# Substitutions in a nanobody directed at a DUF222 domain-containing protein

The surface covered by the binder was largely helical, with small and aliphatic side chains lying among charged ones. It belonged to a DUF222 domain-containing protein from an Actinomycetes bacterium, and the binder was a nanobody (VHH) that met it with its three CDR loops. All structures and changes in binding described here were computed from predicted interfaces, and none was measured.

Target sequence: MRFASSRSSRSRLVDLVAALDEDDAPAAATWRLVSEAAAKLGLPRPSYPHVRRLVIAERHRRRLRRARNEILEEAASTLAAGRVPGFDYTLGRLLDAEAALAAEEAGVSETQGALRG

Starting nanobody: QVQLQESGGGLVQAGGSLRLSCAASGRTSSIVRMGWFRQAPGTEREFVAAIYIFFDIIYYADSVKGRFTISIDKAKNTVYLQMNSLKPEDTAVYYCAAKAQIGPYQYTYYWGQGTQVTVSS

The two are predicted to dock like this:
Amino acid sequence: MRFASSRSSRSRLVDLVAALDEDDAPAAATWRLVSEAAAKLGLPRPSYPHVRRLVIAERHRRRLRRARNEILEEAASTLAAGRVPGFDYTLGRLLDAEAALAAEEAGVSETQGALRG
Amino acid sequence: QVQLQESGGGLVQAGGSLRLSCAASGRTSSIVRMGWFRQAPGTEREFVAAIYIFFDIIYYADSVKGRFTISIDKAKNTVYLQMNSLKPEDTAVYYCAAKAQIGPYQYTYYWGQGTQVTVSS
């Protein structure tokens, strides 16, 4: 797998945070890893405040994905037990989760800001 | 989508060495990070070492620096953990973990079954 070298610096920073951030680490640890990776790519070192905002957004997206996956697993478990899940309820929850994920992904493109030179 | 198979665990005397292996199969081109975690009875799983494959960044927990060495054979999709100067406190089940891309900006973890390492006094 390769990082998309033809994409803007804004997209590449979001890629690095998504790849390098771990839920159980402080944002400062992610900032150090992202800074080292940026150097290897010939990119300017990103500021800590910018990386911290991206970490917060990334971890929020992960929570939304986990919540969506729980809804899907709940529905699958209900069907395996021979019951019919409440279709309108389950669909509504899933649509809300997908809308929240789409909003976070759109905001990610806008919140990438310029890398500090 | 990614399967991990650990090997190389066992019983060793303090001061000894072991080499763990973890072979990845399936959609291995999606893997961005491979590494090792460990868990002793009654404790939380703790990070040991990892390699970020694309960047060749290697990262160790402070407790193992200088004693453990992580390496990778990219052609075999296999990561190794060389453990030297083993201490009784290194006794744990060692788990291989792989972080893989499953979509744009989307990553997940795959875990091996674990291999027991026991270091006797």
């Amino acid at each position: 797998m390769r990082f998309a070298s033809s994409r803007s610096s804004r997209s590449r920073l979001v890629d690095l945070v998504a790849a390098l951030d771990e839920d159980d680490a402080p944002a400062a640890a992610t900032w150090r890893l992202v800074s080292e990776a940026a150097a290897k790519l010939g990119l300017p070192r990103p500021s800590y405040p910018h990386v911290r905002r991206l970490v917060i957004a990334e971890r929020h997206r992960r929570r939304l994905r986990r919540a969506r996956n729980e809804i899907l697993e709940e529905a699958a478990s209900t069907l395996a037990a021979g019951r019919v899940p409440g279709f309108d309820y389950t669909l509504g929850r899933l649509l809300d989760a997908e809308a929240a994920l789409a909003a976070e992904e759109a905001g990610v493109s806008e919140t990438q800001g310029a890398l500090r030179g | 989508q990614v399967q991990l198979q650990e090997s190389g665990g066992g019983l060793v005397q303090a001061g000894g060495s072991l080499r763990l292996s973890c072979a990845a199969s399936g959609r291995t081109s999606s893997i961005v990070r491979m590494g090792w975690f460990r868990q002793a009875p009654g404790t939380e799983r703790e990070f040991v070492a990892a390699i970020y494959i694309f960047f060749d960044i290697i990262y160790y927990a402070d407790s193992v620096k200088g004693r453990f060495t992580i390496s990778i054979d990219k052609a075999k999709n296999t990561v190794y953990l060389q453990m030297n100067s083993l201490k009784p406190e290194d006794t744990a089940v060692y788990y291989c973990a792989a972080k893989a891309q499953i979509g744009p900006y989307q990553y997940t973890y795959y875990w091996g079954q674990g291999t027991q390492v026991t270091v006797s006094s």

Residues are numbered sequentially along each chain, without an antibody numbering scheme. Each trial was made on the best design so far, called the parent, and compared with it.

Trial 1. The substitution Ile57→Gln altered a CDR2 residue that lay against the target's Glu36, Ala37 and Lys40. When placed in the parent, it shifted predicted binding very unfavorably. No reliable complex could be modelled. The isoleucine had probably covered the alanine and the hydrocarbon stems of its charged neighbours, a role poorly suited to a polar amide.

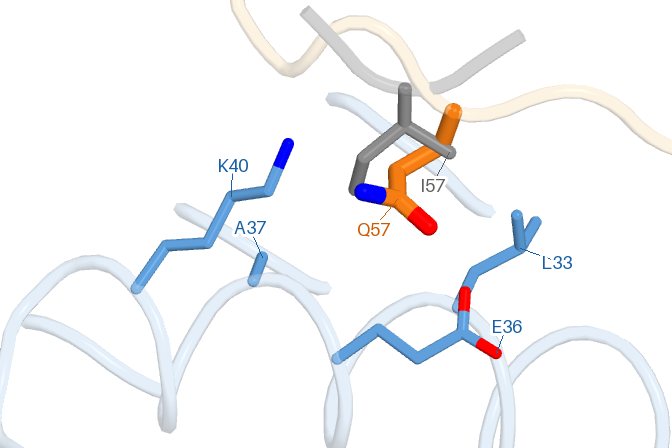
Ile57→Gln beside target Leu33, Glu36, Ala37 and Lys40, with the old side chain gray, the new one orange and the target's residues blue. Each close-up shows one of several predicted models, with close polar atoms joined by dashes; the text goes by what most predictions agree on, which may be fewer bonds.

Trial 2. In CDR3, Pro104→Tyr replaced a residue that only grazed the target's Arg65. Introducing it kept the binder's predicted affinity about the same. The tyrosine rested on target Arg2, hydrogen-bonded to Arg7 and reached Arg65 through a backbone hydrogen bond, while binder Tyr105 gained a hydrogen bond to target Asp15. These added contacts brought no evident benefit, and the parent was retained.

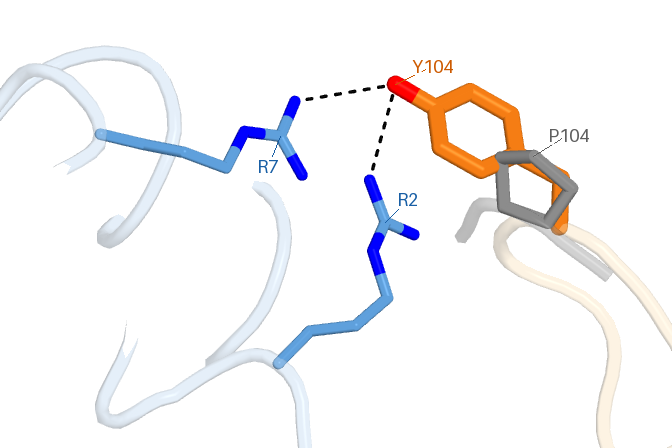
Pro104→Tyr with target Arg2 and Arg7.

Trial 3. Phe55→Ser changed a CDR2 residue that sat among the target's Phe3, Leu16, Ala37 and Leu41 and made a backbone hydrogen bond to Lys40. The variant's computed affinity declined sharply relative to the parent. Its position on the target was left uncertain. Serine is small and polar, and presumably could not fill the hydrophobic space that the ring had occupied.

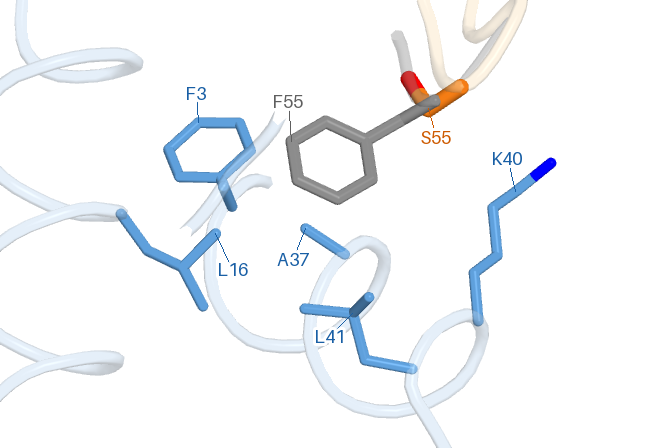
Phe55→Ser, overlaid on the parent's pose, with target Phe3, Leu16, Ala37, Lys40 and Leu41.

Trial 4. Tyr52→Lys, Pro104→Leu and Tyr105→Glu were made together. In CDR2, Tyr52 had covered the target's Leu20 and Leu33. In CDR3, Pro104 had brushed Arg65, and Tyr105 had lain over Val14, Asp15 and Ala18 with a hydrogen bond to Arg7. With all three substitutions, engagement was predicted to be severely impaired, and no credible binding mode emerged. A lysine against leucines or a glutamate near Asp15 could each have been costly, but their effects could not be separated.

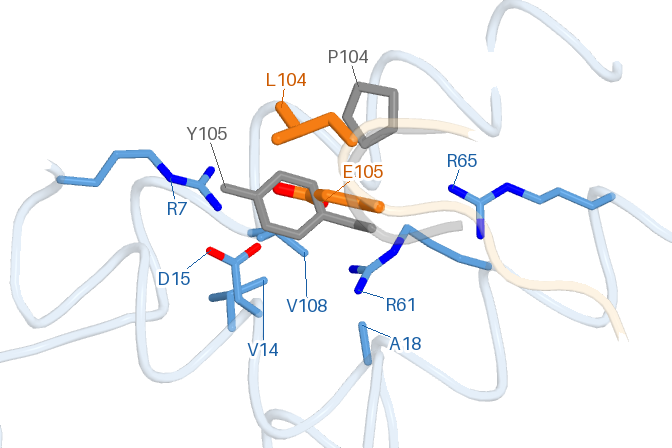
Tyr105→Glu and Pro104→Leu, overlaid on the parent's pose, near target Arg7, Val14, Asp15, Ala18 and Arg65.

Trial 5. Tyr52→Thr and Tyr105→Arg replaced the ring over the target's Leu20 and Leu33 and the ring over Val14, Asp15 and Ala18. Placed in the parent, the pair shifted modelled binding strongly for the worse. The complex could not be predicted with confidence. Both substitutions brought more polar groups to partly nonpolar surfaces, and either may have been responsible.

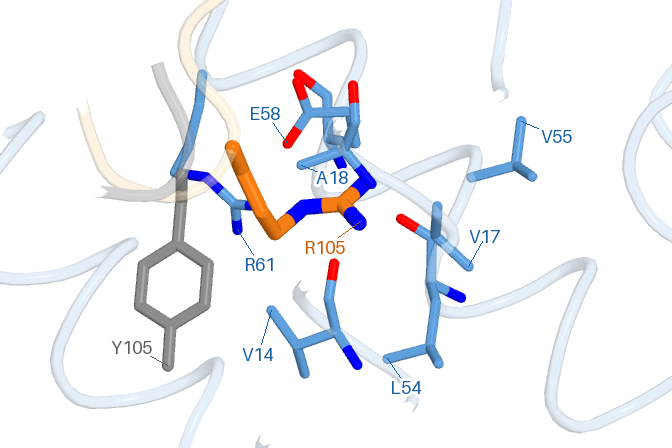
Tyr105→Arg, overlaid on the parent's pose, near target Val14, Ala18, Glu58 and Arg61.

Trial 6. This trial combined Phe55→Lys, Asp56→Asn and Pro104→Trp. Phe55 had occupied the target's Leu16, Ala37 and Leu41 patch, whereas Asp56 and Pro104 had only skimmed Lys40 and Arg65, respectively. Introducing the set greatly lowered predicted affinity and left no dependable pose. Given trial 3, loss of the phenylalanine was the likeliest cause, especially with a positive charge arriving near target Lys40, although the other substitutions may have contributed.

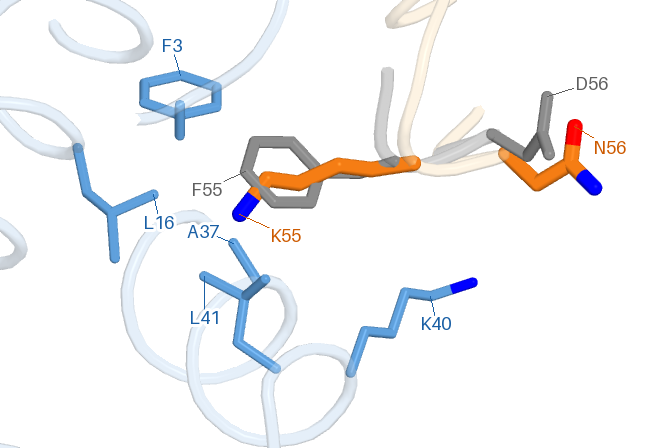
Phe55→Lys and Asp56→Asn, overlaid on the parent's pose, with target Phe3, Leu16, Ala37, Lys40 and Leu41.

Trial 7. Lys99→Arg, Gln101→Arg and Tyr105→Gly all fell in CDR3. Lys99 had formed a salt bridge with the target's Glu22 and hydrogen bonds to the backbone of Ala19 and Asp21, close to the like charge of Arg62. Gln101 had scarcely met Met1, and Tyr105 had covered Val14, Asp15 and Ala18. In silico, affinity fell far below that of the parent, with no trustworthy complex to inspect. Glycine removed a whole contacting side chain and may have loosened the loop, but the arginines could not be excluded as causes.

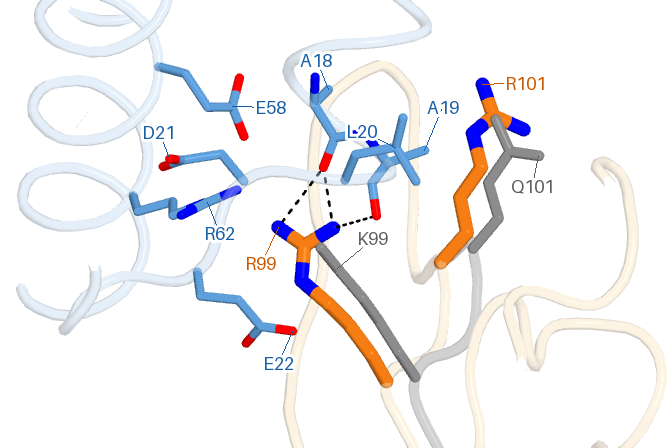
Lys99→Arg and Gln101→Arg near target Ala19, Asp21, Glu22 and Arg62.

Trial 8. Phe55→Tyr was paired with Tyr107→Lys. The phenylalanine had nestled against the target's Leu16, Ala37 and Leu41, and Tyr107, in CDR3, had lain across Ala18 and Ala19. Engagement was expected to be badly impaired in a binder carrying both, and no convincing pose was found. Each substitution added polarity at a nonpolar contact, so either could have done the damage.

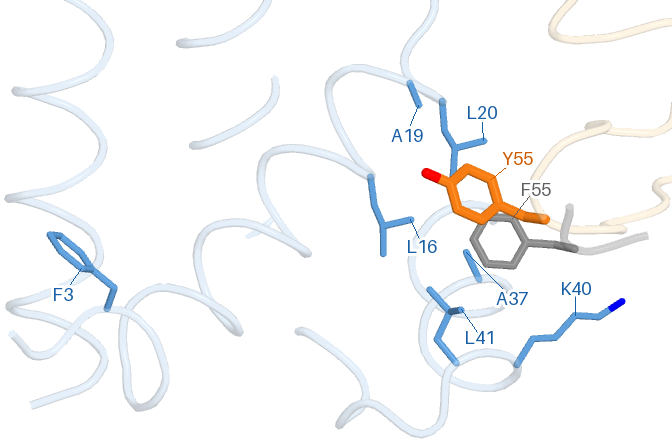
Phe55→Tyr among target Phe3, Leu16, Leu20, Ala37, Lys40 and Leu41.

Trial 9. Tyr107→Leu, on its own, changed the residue covering the target's Ala18 and Ala19. In the parent, it produced a large unfavorable shift in computed binding. The binder could not be placed reliably. Hydrophobicity alone was apparently insufficient here: adjacent alanines offer a shallow surface, which a flat ring may cover better than a branched chain.

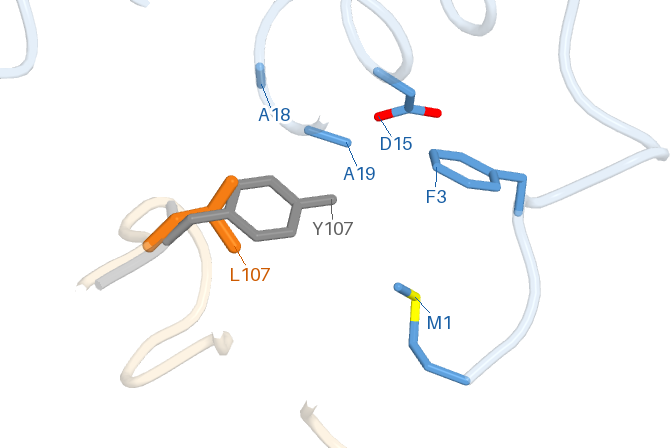
Tyr107→Leu, overlaid on the parent's pose, near target Asp15, Ala18 and Ala19.

Trial 10. Arg33→Lys in CDR1 accompanied Tyr105→His. Arg33 had made a salt bridge with the target's Glu22, and Tyr105 had bonded to Arg7 while covering Val14, Asp15 and Ala18. Introducing the pair raised predicted affinity, and the variant became the parent. Lys33 kept the salt bridge. His105 lay against Asp15 and Ala18 and hydrogen-bonded to Asp15, while binder Phe54 lost its contact with target Phe3. A compact ring able to donate a hydrogen bond plausibly suited the aspartate, though neither substitution could be credited alone.

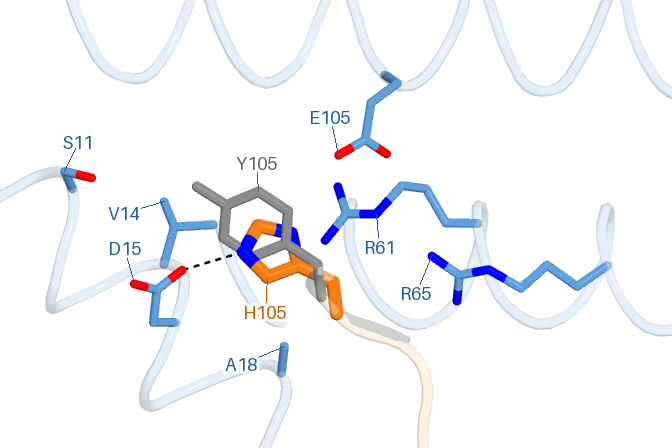
Tyr105→His near target Val14, Asp15, Ala18 and Arg65.

Trial 11. Val32→Ile lengthened a CDR1 residue that had no persistent target contact in this parent. The variant's modelled affinity improved, and it was carried forward as the new parent. Ile32 now touched the target's Ala19. Its extra carbon probably closed a small gap without burying any polar group.

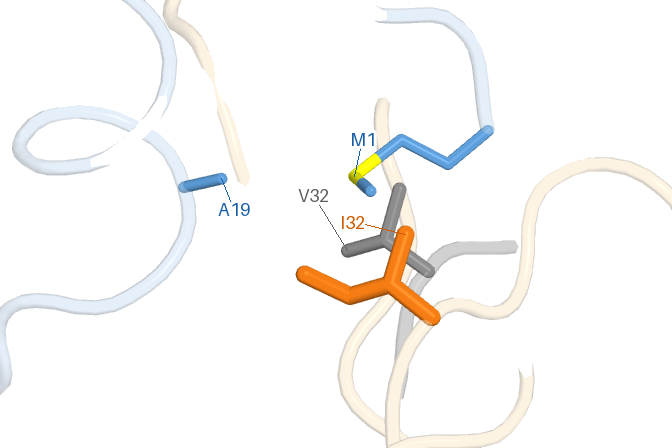
Val32→Ile with target Met1 and Ala19.

Trial 12. Gln101→Arg was combined with His105→Lys. Gln101 had been in slight contact with the target's Arg2, while His105 had rested on Ala18 and hydrogen-bonded to Asp15. With both substitutions, engagement was predicted to be impaired. Arg101 found no consistent partner, and Lys105 lay along Val14 and Ala18 without bonding to Asp15. Binder Ile57 also lost contact with target Lys40. The missing hydrogen bond may have mattered, since an opposite charge near the aspartate yielded no salt bridge to replace it.

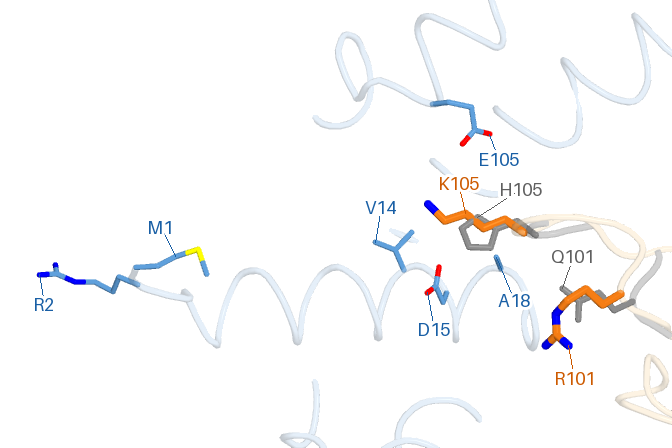
His105→Lys and Gln101→Arg near target Arg2, Val14, Asp15 and Ala18.

Trial 13. Phe55→Tyr was now made alone, at the residue that contacted the target's Phe3, Leu16, Ala37 and Leu41 and made a backbone hydrogen bond to Lys40. Placed in the parent, it shifted predicted binding unfavorably. Tyr55 kept Leu16, Ala37 and Leu41 and reached Leu20, but lost Phe3 and the hydrogen bond. Binder Asp56 and His105 gained backbone hydrogen bonds to target Lys40 and Arg65, respectively, while Ile57 left Leu33. The hydroxyl probably fitted poorly among the leucines and displaced the loop.

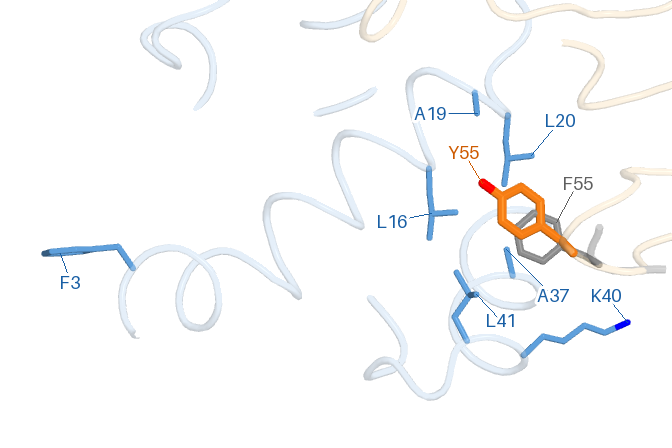
Phe55→Tyr with target Phe3, Leu16, Leu20, Ala37, Lys40 and Leu41.

Trial 14. Ile57→Met, Pro104→Tyr and Gln106→Glu were made together. Ile57 had touched the target's Leu33, Glu36, Ala37 and Lys40, and in CDR3 Pro104 had grazed Arg65 while Gln106 leaned on it. Introducing all three raised computed affinity, and this design became the parent. Met57 kept Glu36, Ala37 and Lys40, Tyr104 only brushed Asp15, Arg61 and Arg65, and Glu106 added a salt bridge to its contact with Arg65. Binder Tyr59 gained a hydrogen bond to target Glu36, and His105 reached Val14. The salt bridge was an attractive explanation, but was not tested separately. Methionine, unlike the glutamine of trial 1, kept position 57 nonpolar.

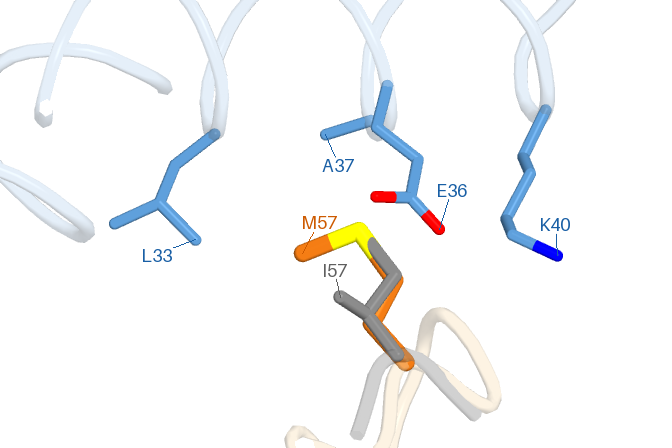
Ile57→Met with target Leu33, Glu36, Ala37 and Lys40.

Trial 15. Ile32→Tyr enlarged the CDR1 residue resting on the target's Ala19. In silico, the variant's affinity declined relative to the parent. Tyr32 kept Ala19, hydrogen-bonded to its backbone and also reached Met1. These contacts did not explain the decline, although the ring may have been too bulky for a space that suited isoleucine.

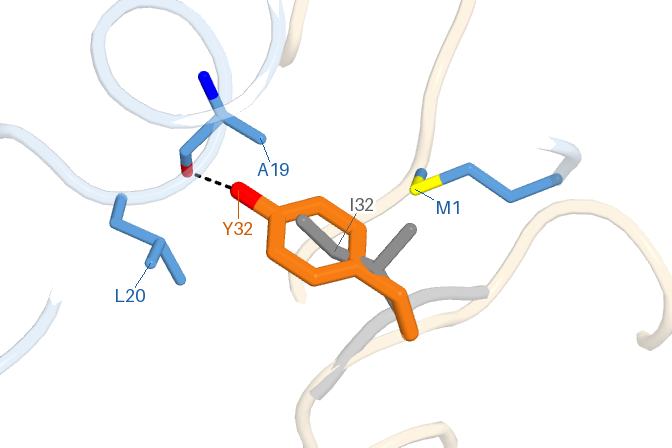
Ile32→Tyr with target Met1, Ala19 and Leu20.

Trial 16. Lys99→Arg was joined by the reversion Tyr104→Pro. Lys99 had bonded to the target's Ala19 backbone and paired with Glu22, while Tyr104 had lightly touched Asp15, Arg61 and Arg65. A binder taking on both was expected to engage the target less well. Arg99 kept the lysine's interactions, lay against Glu22 and added a hydrogen bond to the Asp21 backbone, but came close to the positive Arg62. Pro104 merely grazed Arg65, and binder His105 lost target Val14. Charge repulsion may have contributed, but the reversion could also have altered the loop.

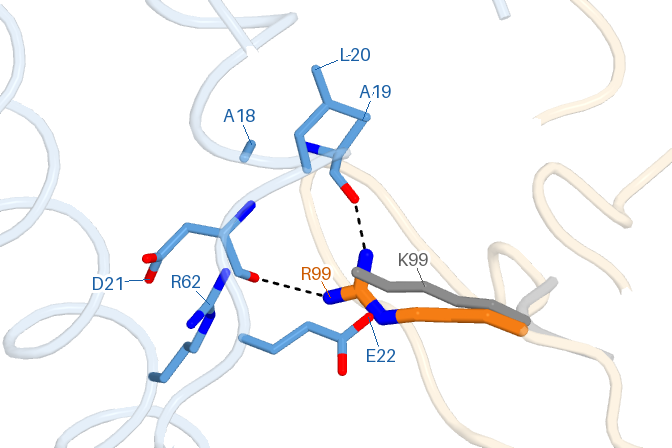
Lys99→Arg with target Ala19, Asp21, Glu22 and Arg62.

Trial 17. Tyr52→Val shortened the CDR2 residue spanning the target's Leu20 and Leu33. When placed in the parent, it left predicted binding about where it was, and it was not adopted. Val52 kept only Leu20, but binder Met57 took up Leu33, Phe55 settled against Lys40 and Lys99 bonded to the Asp21 backbone. Binder Tyr59 lost its hydrogen bond to Glu36. A ring was apparently dispensable here when a nonpolar residue remained and its neighbours compensated.

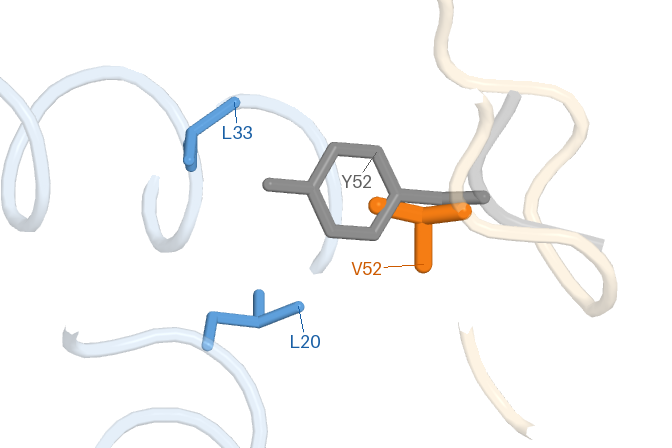
Tyr52→Val with target Leu20 and Leu33.

The best design overall came from trial 14 and carried Val32→Ile, Arg33→Lys, Ile57→Met, Pro104→Tyr, Tyr105→His and Gln106→Glu. Its predicted binding was far better than that of the starting nanobody, although its interface was modelled with only moderate confidence.

Final nanobody: QVQLQESGGGLVQAGGSLRLSCAASGRTSSIIKMGWFRQAPGTEREFVAAIYIFFDMIYYADSVKGRFTISIDKAKNTVYLQMNSLKPEDTAVYYCAAKAQIGYHEYTYYWGQGTQVTVSS

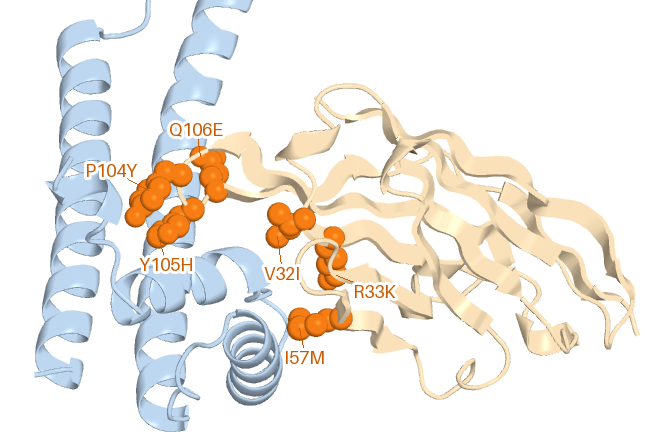
The final complex, with the target pale blue, the binder pale orange and the side chains that differ from the start as orange spheres.

Against this target, the predictions favored nonpolar coverage bordered by well-placed polar partners. In CDR2, they favored phenylalanine at binder position 55 against target Leu16, Ala37 and Leu41, and methionine or isoleucine at 57 over Ala37. Position 52 accepted tyrosine or valine against Leu20. The target's Ala18 and Ala19 were best covered by the ring of binder Tyr107, with the moderately sized Ile32 beside Ala19.

Around these contacts, the favored design met target Glu22 with Lys33, Lys99 and Tyr109, Asp15 with His105, Arg65 with Glu106, and Glu36 with Tyr59. The substitutions at 33, 105 and 106 were supported only in combinations, and position 104 appeared peripheral.

The predictions argued against polar side chains at 55 and 57, even the added hydroxyl of tyrosine at 55, and against leucine at 107 or tyrosine at 32. Variants with arginine at 99 or 101, or with glutamate, arginine, lysine or glycine at 105, also fared worse, though always in company with other substitutions. Additional contacts alone did not ensure better predicted binding, which appeared to depend more on matching each side chain's shape and polarity to the surface beneath it.